# Side-chain replacements in a minibinder for a Campylobacterota DNA-binding protein

The target is a DNA-binding protein from Campylobacterota, possibly a single domain of a larger chain.

Target sequence: MENAKPINPKKEKDATRLTTSKLAAQLEMKTNELNKKLVLLGYLEKKNKNFYLTQEGKKAGGTTKSTGTRAYVLWDASMLEKLKEPMA

The starting design is a helical minibinder of 67 residues: SAELMREADRLFSSIERRAYRRVRRIVRRFGLSRRLRRRLRDFADDVLNDIFQNLMDVVEDILAAMQ

The two are predicted to dock like this:
């Protein structure tokens, strides 16, 4: 039996964090569709063709990371439940 | 790691620069209207955002494996 480790194993940290791409995949959405939804919900804002985390997005479970010149967001896994719930 | 982030930034920046250079050439060569220019740049923006998100997804998987 080959003991194949996952090619991209995620170390279990105290916070399960998902890129917007992984979050979109679990919601069965395209990443760009989710980005637009997150803007509509007020969690992201689009500036100069890029998406930036808002204060409401931080409160909802987003954390900004940067490559140095470009930012992206890691979302707490609890965002899945928030985004699956219908709006009352 | 900082080194991985720098390499990812360099990779994406190269892709982005080449993509917009081609967009500008198409706009100039074919004399696109403002509407068509916006349409083409919106397409490029969408594609580049998708590429960036997927790149960072892979980068985060690499970082997780390094821990």
């Amino acid at each position: 039996m080959e003991n194949a480790k996952p090619i991209n194993p995620k170390k279990e940290k105290d916070a399960t964090r998902l890129t917007t791409s992984k979050l979109a995949a679990q919601l069965e959405m395209k990443t760009n569709e989710l980005n637009k939804k997150l803007v509509l919900l007020g969690y992201l804002e689009k500036k100069n063709k890029n998406f930036y985390l808002t204060q409401e997005g931080k409160k909802a479970g987003g954390t900004t990371k940067s490559t140095g010149t470009r930012a992206y967001v890691l979302w707490d896994a609890s965002m899945l439940e928030k985004l699956k719930e219908p709006m009352a | 790691s900082a080194e991985l982030m720098r390499e990812a930034d360099r990779l994406f920046s190269s892709i982005e620069r080449r993509a917009y250079r081609r967009v500008r050439r198409i706009v100039r060569r074919f004399g696109l209207s403002r509407r068509l220019r916006r349409r083409l740049r919106d397409f490029a923006d969408d594609v580049l955002n998708d590429i960036f998100q997927n790149l960072m997804d892979v980068v985060e998987d690499i970082l997780a494996a390094m821990q």

The site on the target spans helices (Thr20 to Lys22, Thr31, Asn32, Asn35), strands (including Phe51, Lys65, Tyr72 and Leu74) and loops (Thr19, Lys49, Thr67 to Arg70). The binder faces it with two helices.

Every structure and binding outcome here comes from computational prediction, with nothing measured. Each round alters the best design so far, called the parent, and is compared with it.

## Round 1: N54D

N54D, in the binder's second helix, is predicted to improve binding. Asp54 keeps the hydrogen bond that Asn54 makes to target Ser21, and binder Gln53 adds a backbone hydrogen bond to the same serine. A charged carboxylate may be the better partner for the serine, and it plausibly suits a lysine-rich site. The replacement is carried forward.

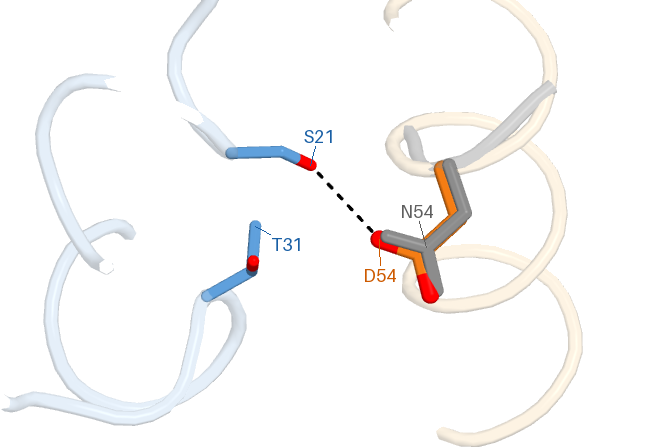
N54D beside target Ser21 and Thr31, with the old side chain gray, the new one orange and target residues blue. These views use one predicted model apiece and draw its polar contacts as dashes; the text counts only contacts that most of the models share.

## Round 2: N49E

With N49E, also in the second helix, the design is expected to be a stronger binder. Binder Asn49 hydrogen bonds to target Arg70 and the backbone of target Lys49. Glu49 trades these for a salt bridge with Arg70 and still rests against target Phe51. The charge pair seems to outweigh the lost bonds, which include the one from binder Gln53 to Ser21. Glu49 joins the parent.

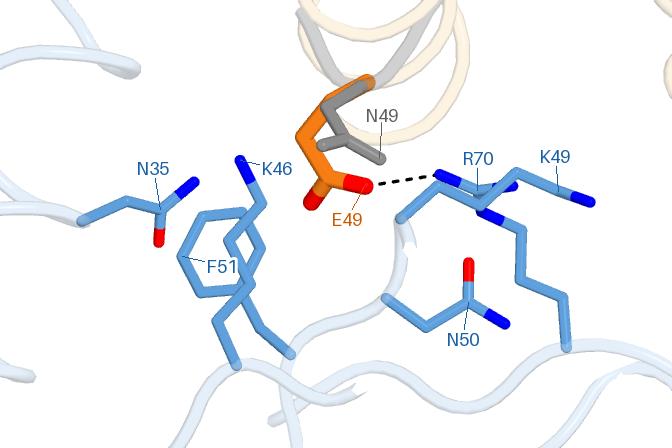
N49E among target Asn35, Lys49, Phe51 and Arg70.

## Round 3: M5S, D50Y and Q53S

M5S, D50Y and Q53S together give a much poorer predicted binder. In the first helix, Met5 lies against target Thr67 and Tyr72, whereas the small Ser5 only grazes Thr67. Tyr50, like Asp50, makes little contact. Ser53 swaps contact with target Thr31 for a hydrogen bond to the Ser21 backbone, and the salt bridge from binder Glu49 to Arg70 disappears. Lost packing may contribute, but no single replacement can be blamed. The parent stays.

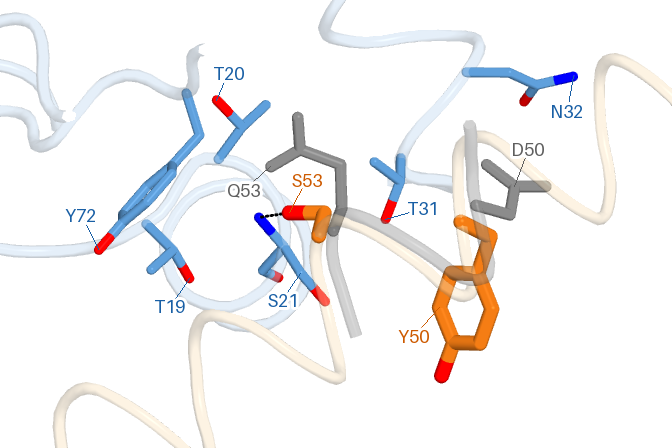
Q53S and D50Y near target Ser21, Thr31 and Asn32.

## Round 4: Q53N

Q53N is predicted to impair binding. Although one carbon shorter, Asn53 still touches target Thr31. The differences lie elsewhere: binder Glu49 loses its salt bridge with Arg70 while gaining a hydrogen bond to target Asn35, and binder Met5 leaves Tyr72. The shorter amide may shift how the helix sits. Gln53 is retained.

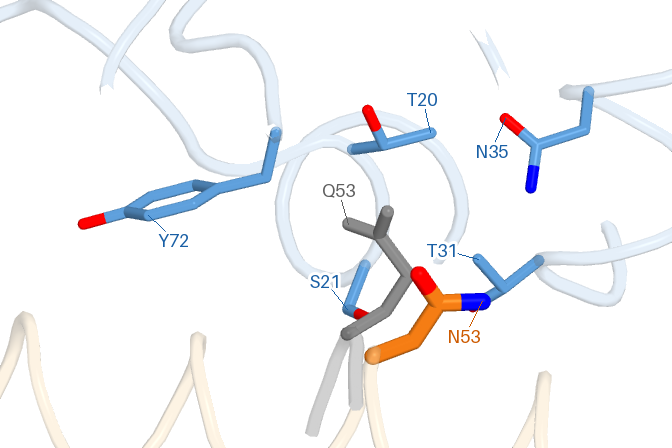
Q53N with target Ser21, Thr31 and Asn35.

## Round 5: E49K

The E49K design is expected to be a far weaker binder. The binder's new lysine hydrogen bonds to the backbone of target Lys49, but has neither the salt bridge with Arg70 nor the contact with Phi-ring residue Phe51. Binder Met5, Asp45 and Phe52 lose contacts too. A positive charge is probably unwelcome between the target's lysine and arginine, and the parent keeps Glu49.

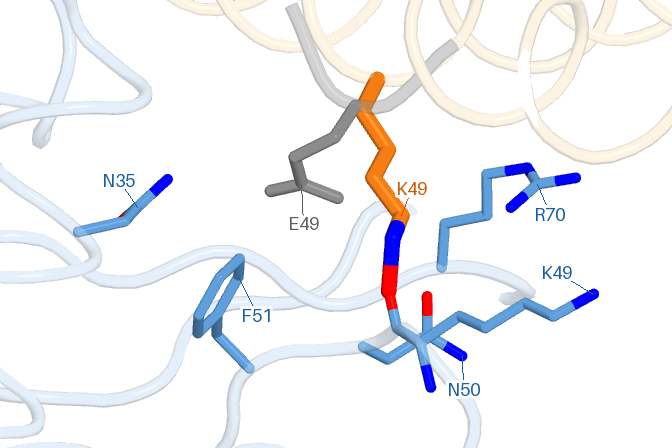
E49K beside target Lys49, Phe51 and Arg70.

## Round 6: D45E, E49Q and Q67H

Combining D45E, E49Q and Q67H is predicted to impair binding severely. Glu45 leans on target Lys49 as Asp45 does, and binder position 67, at the chain's end, has no lasting contact either way. Gln49 stays against Phe51 and bonds to the target Lys49 backbone, but a neutral amide cannot form the Arg70 salt bridge. That loss is the likeliest cause, though it is not isolated here. All three are dropped.

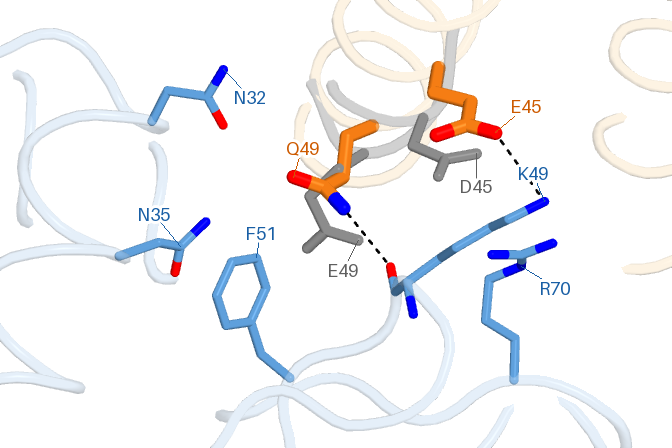
E49Q and D45E near target Lys49, Phe51 and Arg70.

## Round 7: F12L, D45E and D50E

F12L, D45E and D50E make a much poorer predicted binder. Glu45 gains a salt bridge with target Lys49, and Glu50 reaches the backbone of target Thr31 and Asn32. However, Leu12 in the first helix hardly reaches Arg70, against which Phe12 rests, and binder Phe52 loses contact with Thr67. Aromatic packing on this target loop may matter more than the added polar bonds. The parent is unchanged.

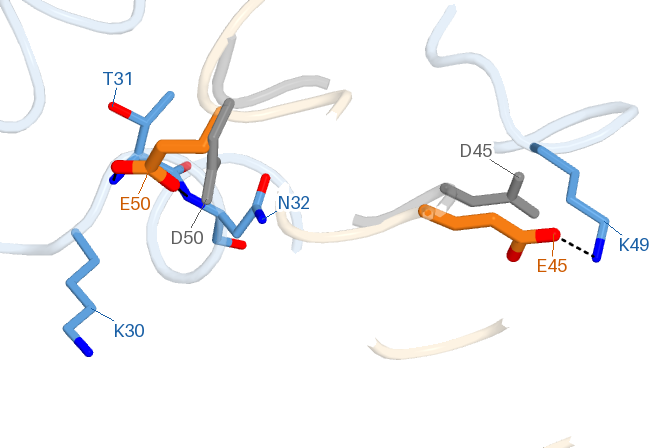
D50E and D45E with target Thr31, Asn32 and Lys49.

## Round 8: S13A, D45S and E49N

A far weaker binder is expected from S13A, D45S and E49N. Ala13 gives up a marginal contact with target Thr69, and Ser45 only brushes target Lys49. Asn49 keeps Phe51 but reduces the Arg70 salt bridge to a hydrogen bond. This reverses round 2 and removes a second acid near basic target residues, which may explain the large drop. None is kept.

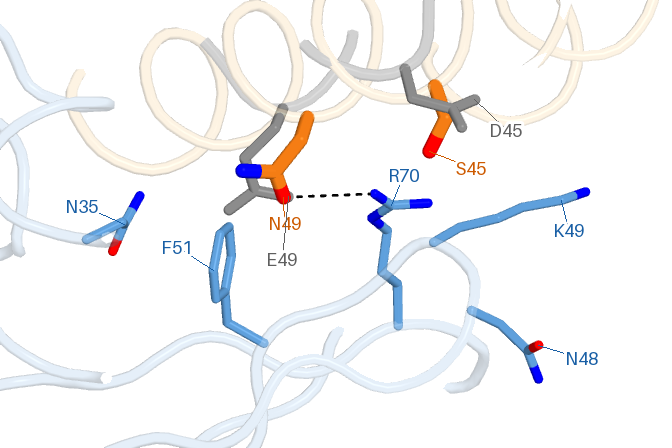
E49N and D45S near target Lys49, Phe51 and Arg70.

## Round 9: D9R, E49T and L63E

The trio D9R, E49T and L63E is predicted to impair binding. Asp9, in the first helix, hydrogen bonds to target Thr67 and Thr69. Arg9 still touches both but bonds only to the Thr67 backbone. Thr49 keeps Phe51 and bonds to the target Lys49 backbone, without the Arg70 salt bridge. Glu63 gains a salt bridge with target Lys65, apparently too little to compensate. The parent stands.

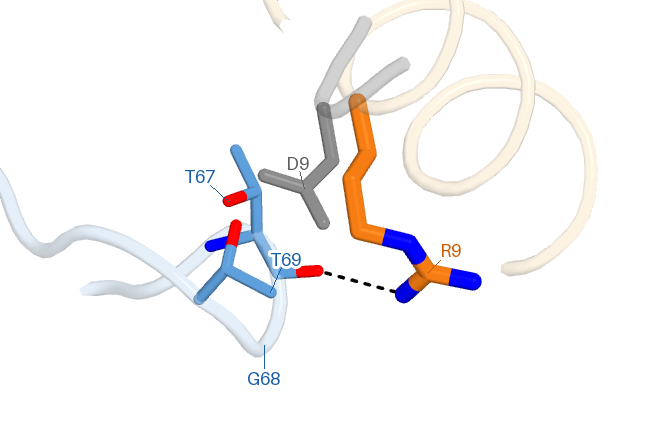
D9R against target Thr67, Gly68 and Thr69.

## Round 10: E60L

E60L yields a much poorer predicted binder. Late in the second helix, Glu60 fits against target Thr19, Lys65, Tyr72 and Leu74, forming a salt bridge with the lysine and a hydrogen bond with the tyrosine. Leu60 can make neither bond and only skims Thr19, Tyr72 and Leu74. Despite its partly hydrophobic lining, this spot appears to need a charged tip. Glu60 stays.

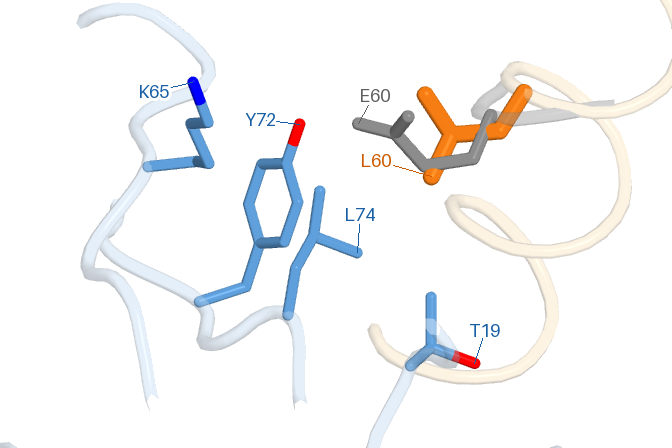
E60L among target Thr19, Lys65, Tyr72 and Leu74.

## Round 11: E49R

With E49R, the design is expected to be a weaker binder. Arg49 retains contact with Phe51 and hydrogen bonds to target Asn32 and the target Lys49 backbone. It also forfeits its position's salt bridge with Arg70 and brings positive charge close to target Lys46. Binder Asp9 pairs with Arg70 instead. These new interactions may explain why the penalty is milder than with lysine, but the replacement is discarded.

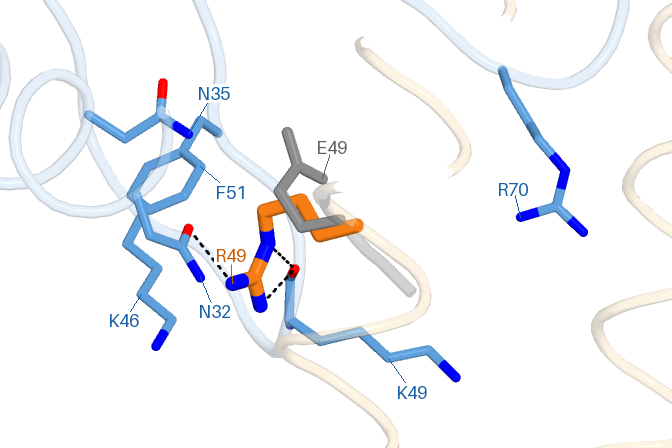
E49R with target Asn32, Lys46, Lys49, Phe51 and Arg70.

## Round 12: F12H, D54W and M56Q

F12H, D54W and M56Q are predicted to impair binding greatly. His12 has only slight contact with Arg70, Trp54 loses the Ser21 hydrogen bond and finds no stable partner, and Gln56 keeps target Tyr72 but not Thr67. Salt bridges from binder Glu16 to Arg70 and from binder Asp57 to target Lys22 also vanish. The losses are too widespread to assign to one replacement, and the parent remains.

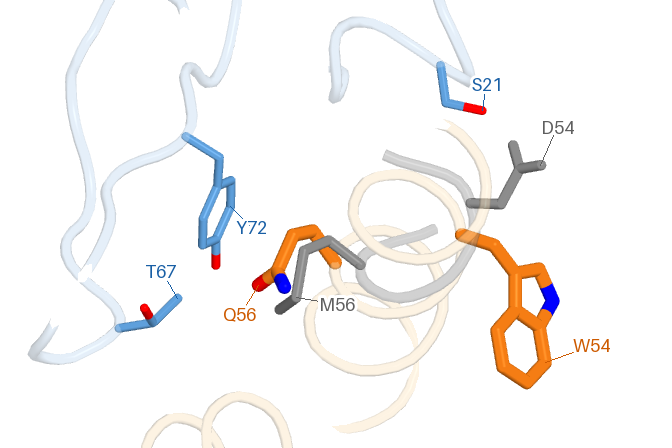
M56Q and D54W near target Ser21, Thr67 and Tyr72.

## Round 13: E16D, M56I and D57S

E16D, M56I and D57S produce a better predicted binder. Asp16 keeps the salt bridge with target Lys49 but drops the one with Arg70. Branched, hydrophobic Ile56 stays on Tyr72 and exchanges Thr67 for Thr19. Ser57 gives up the Lys22 salt bridge and hydrogen bonds to both Thr19 and Ser21. Binder Asp9 and Glu49 add hydrogen bonds to the Thr69 backbone and Asn35, respectively.

A closer fit around Thr19 may offset the two lost salt bridges, although the credit belongs to the set. All three enter the parent.

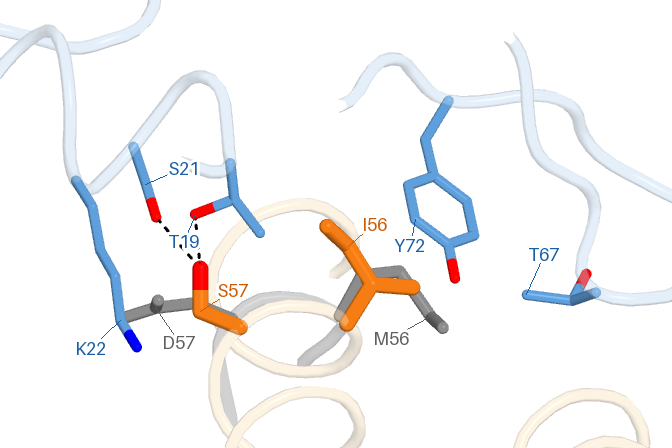
D57S and M56I beside target Thr19, Ser21, Lys22, Thr67 and Tyr72.

## Round 14: Q53N

In the new parent, Q53N is again predicted to impair binding. Asn53 still touches Thr31, yet binder Glu49 loses its Arg70 salt bridge, as in round 4. The hydrogen bonds from binder Ser57 to Thr19 and from binder Asp9 to the Thr69 backbone go as well. The repeat suggests that glutamine's length helps seat the binder, and Gln53 is kept.

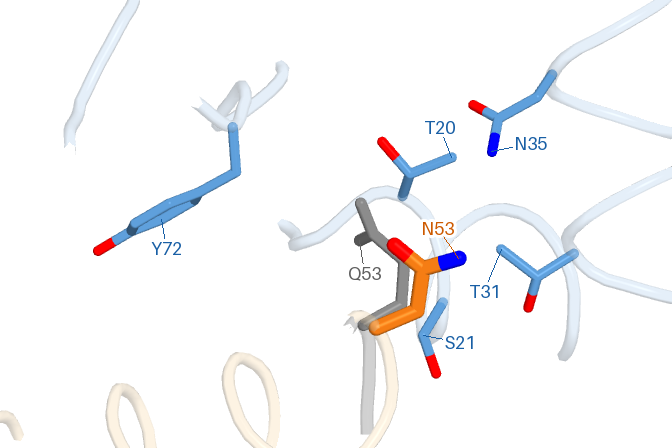
Q53N near target Thr20, Ser21, Thr31 and Asn35.

## Round 15: E60D

E60D is expected to give a weaker binder. Asp60 keeps the charge but pairs with target Lys22, abandoning Lys65, the Tyr72 hydrogen bond and the packing with Thr19 and Leu74. Taken with E60L, this suggests that the position needs both glutamate's charge and its reach. The parent retains Glu60.

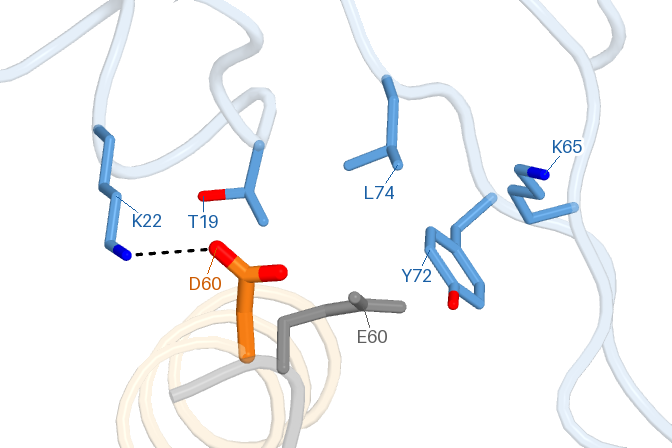
E60D with target Thr19, Lys22, Lys65, Tyr72 and Leu74.

## Round 16: E49Y

The E49Y design is a far poorer predicted binder. Tyr49 hydrogen bonds to Asn35 and lies against Asn35 and Phe51, but cannot form a salt bridge with Arg70, which binder Asp16 picks up. Binder Gln53 loses contact with Thr31, and Glu60 with Thr19. The ring removes a useful charge and may also displace the helix, so it is not adopted.

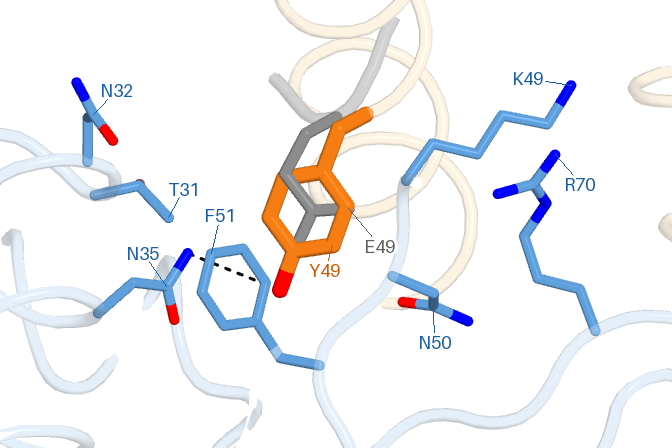
E49Y among target Asn35, Lys49, Phe51 and Arg70.

## The final design

The best design is the one from round 13, carrying E16D, N49E, N54D, M56I and D57S. It is expected to be a much stronger binder than the starting design, and its interface is modelled with confidence.

Final sequence: SAELMREADRLFSSIDRRAYRRVRRIVRRFGLSRRLRRRLRDFADDVLEDIFQDLISVVEDILAAMQ

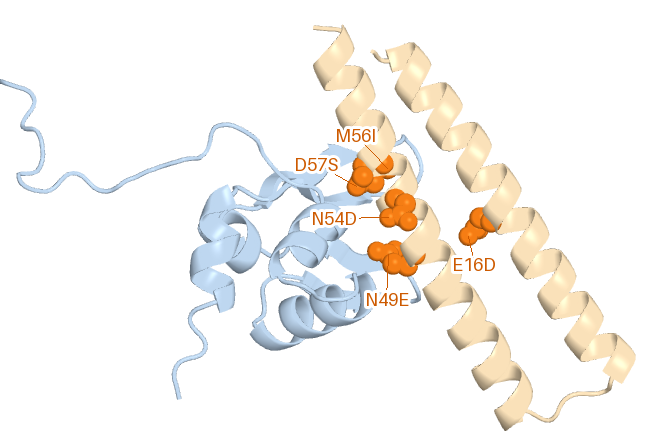
The final complex, with the target pale blue, the binder pale orange and the side chains that differ from the start as orange spheres.

## What this target wants from a binder

The predictions most clearly favor glutamate at two binder positions. Glu49 pairs with target Arg70 while contacting Phe51 and Asn35, and Glu60 reaches target Lys65 and Tyr72. Between them, glutamine is preferred to asparagine at 53, against target Thr31. Aspartate is preferred to asparagine at 54, although it has no steady contact in the final model.

Other positions have less direct support. Binder Phe12 and Phe52 provide aromatic packing against target Arg70, with Phe52 also covering Thr67 and Tyr72. Met5 and Asp9 hold the target's Thr67 to Thr69 loop, and Asp61 pairs with target Lys22. Asp16, hydrophobic Ile56 and small, polar Ser57 are favored as a group, the first at target Lys49 and the other two at Thr19.

The predictions argue against positive or neutral residues at binder position 49, a shorter or hydrophobic side chain at 60, and shortening Gln53. Both sets that replace Phe12 also fare poorly. New contacts alone are no guide, since several designs gain a salt bridge or hydrogen bond and are still poorer predicted binders.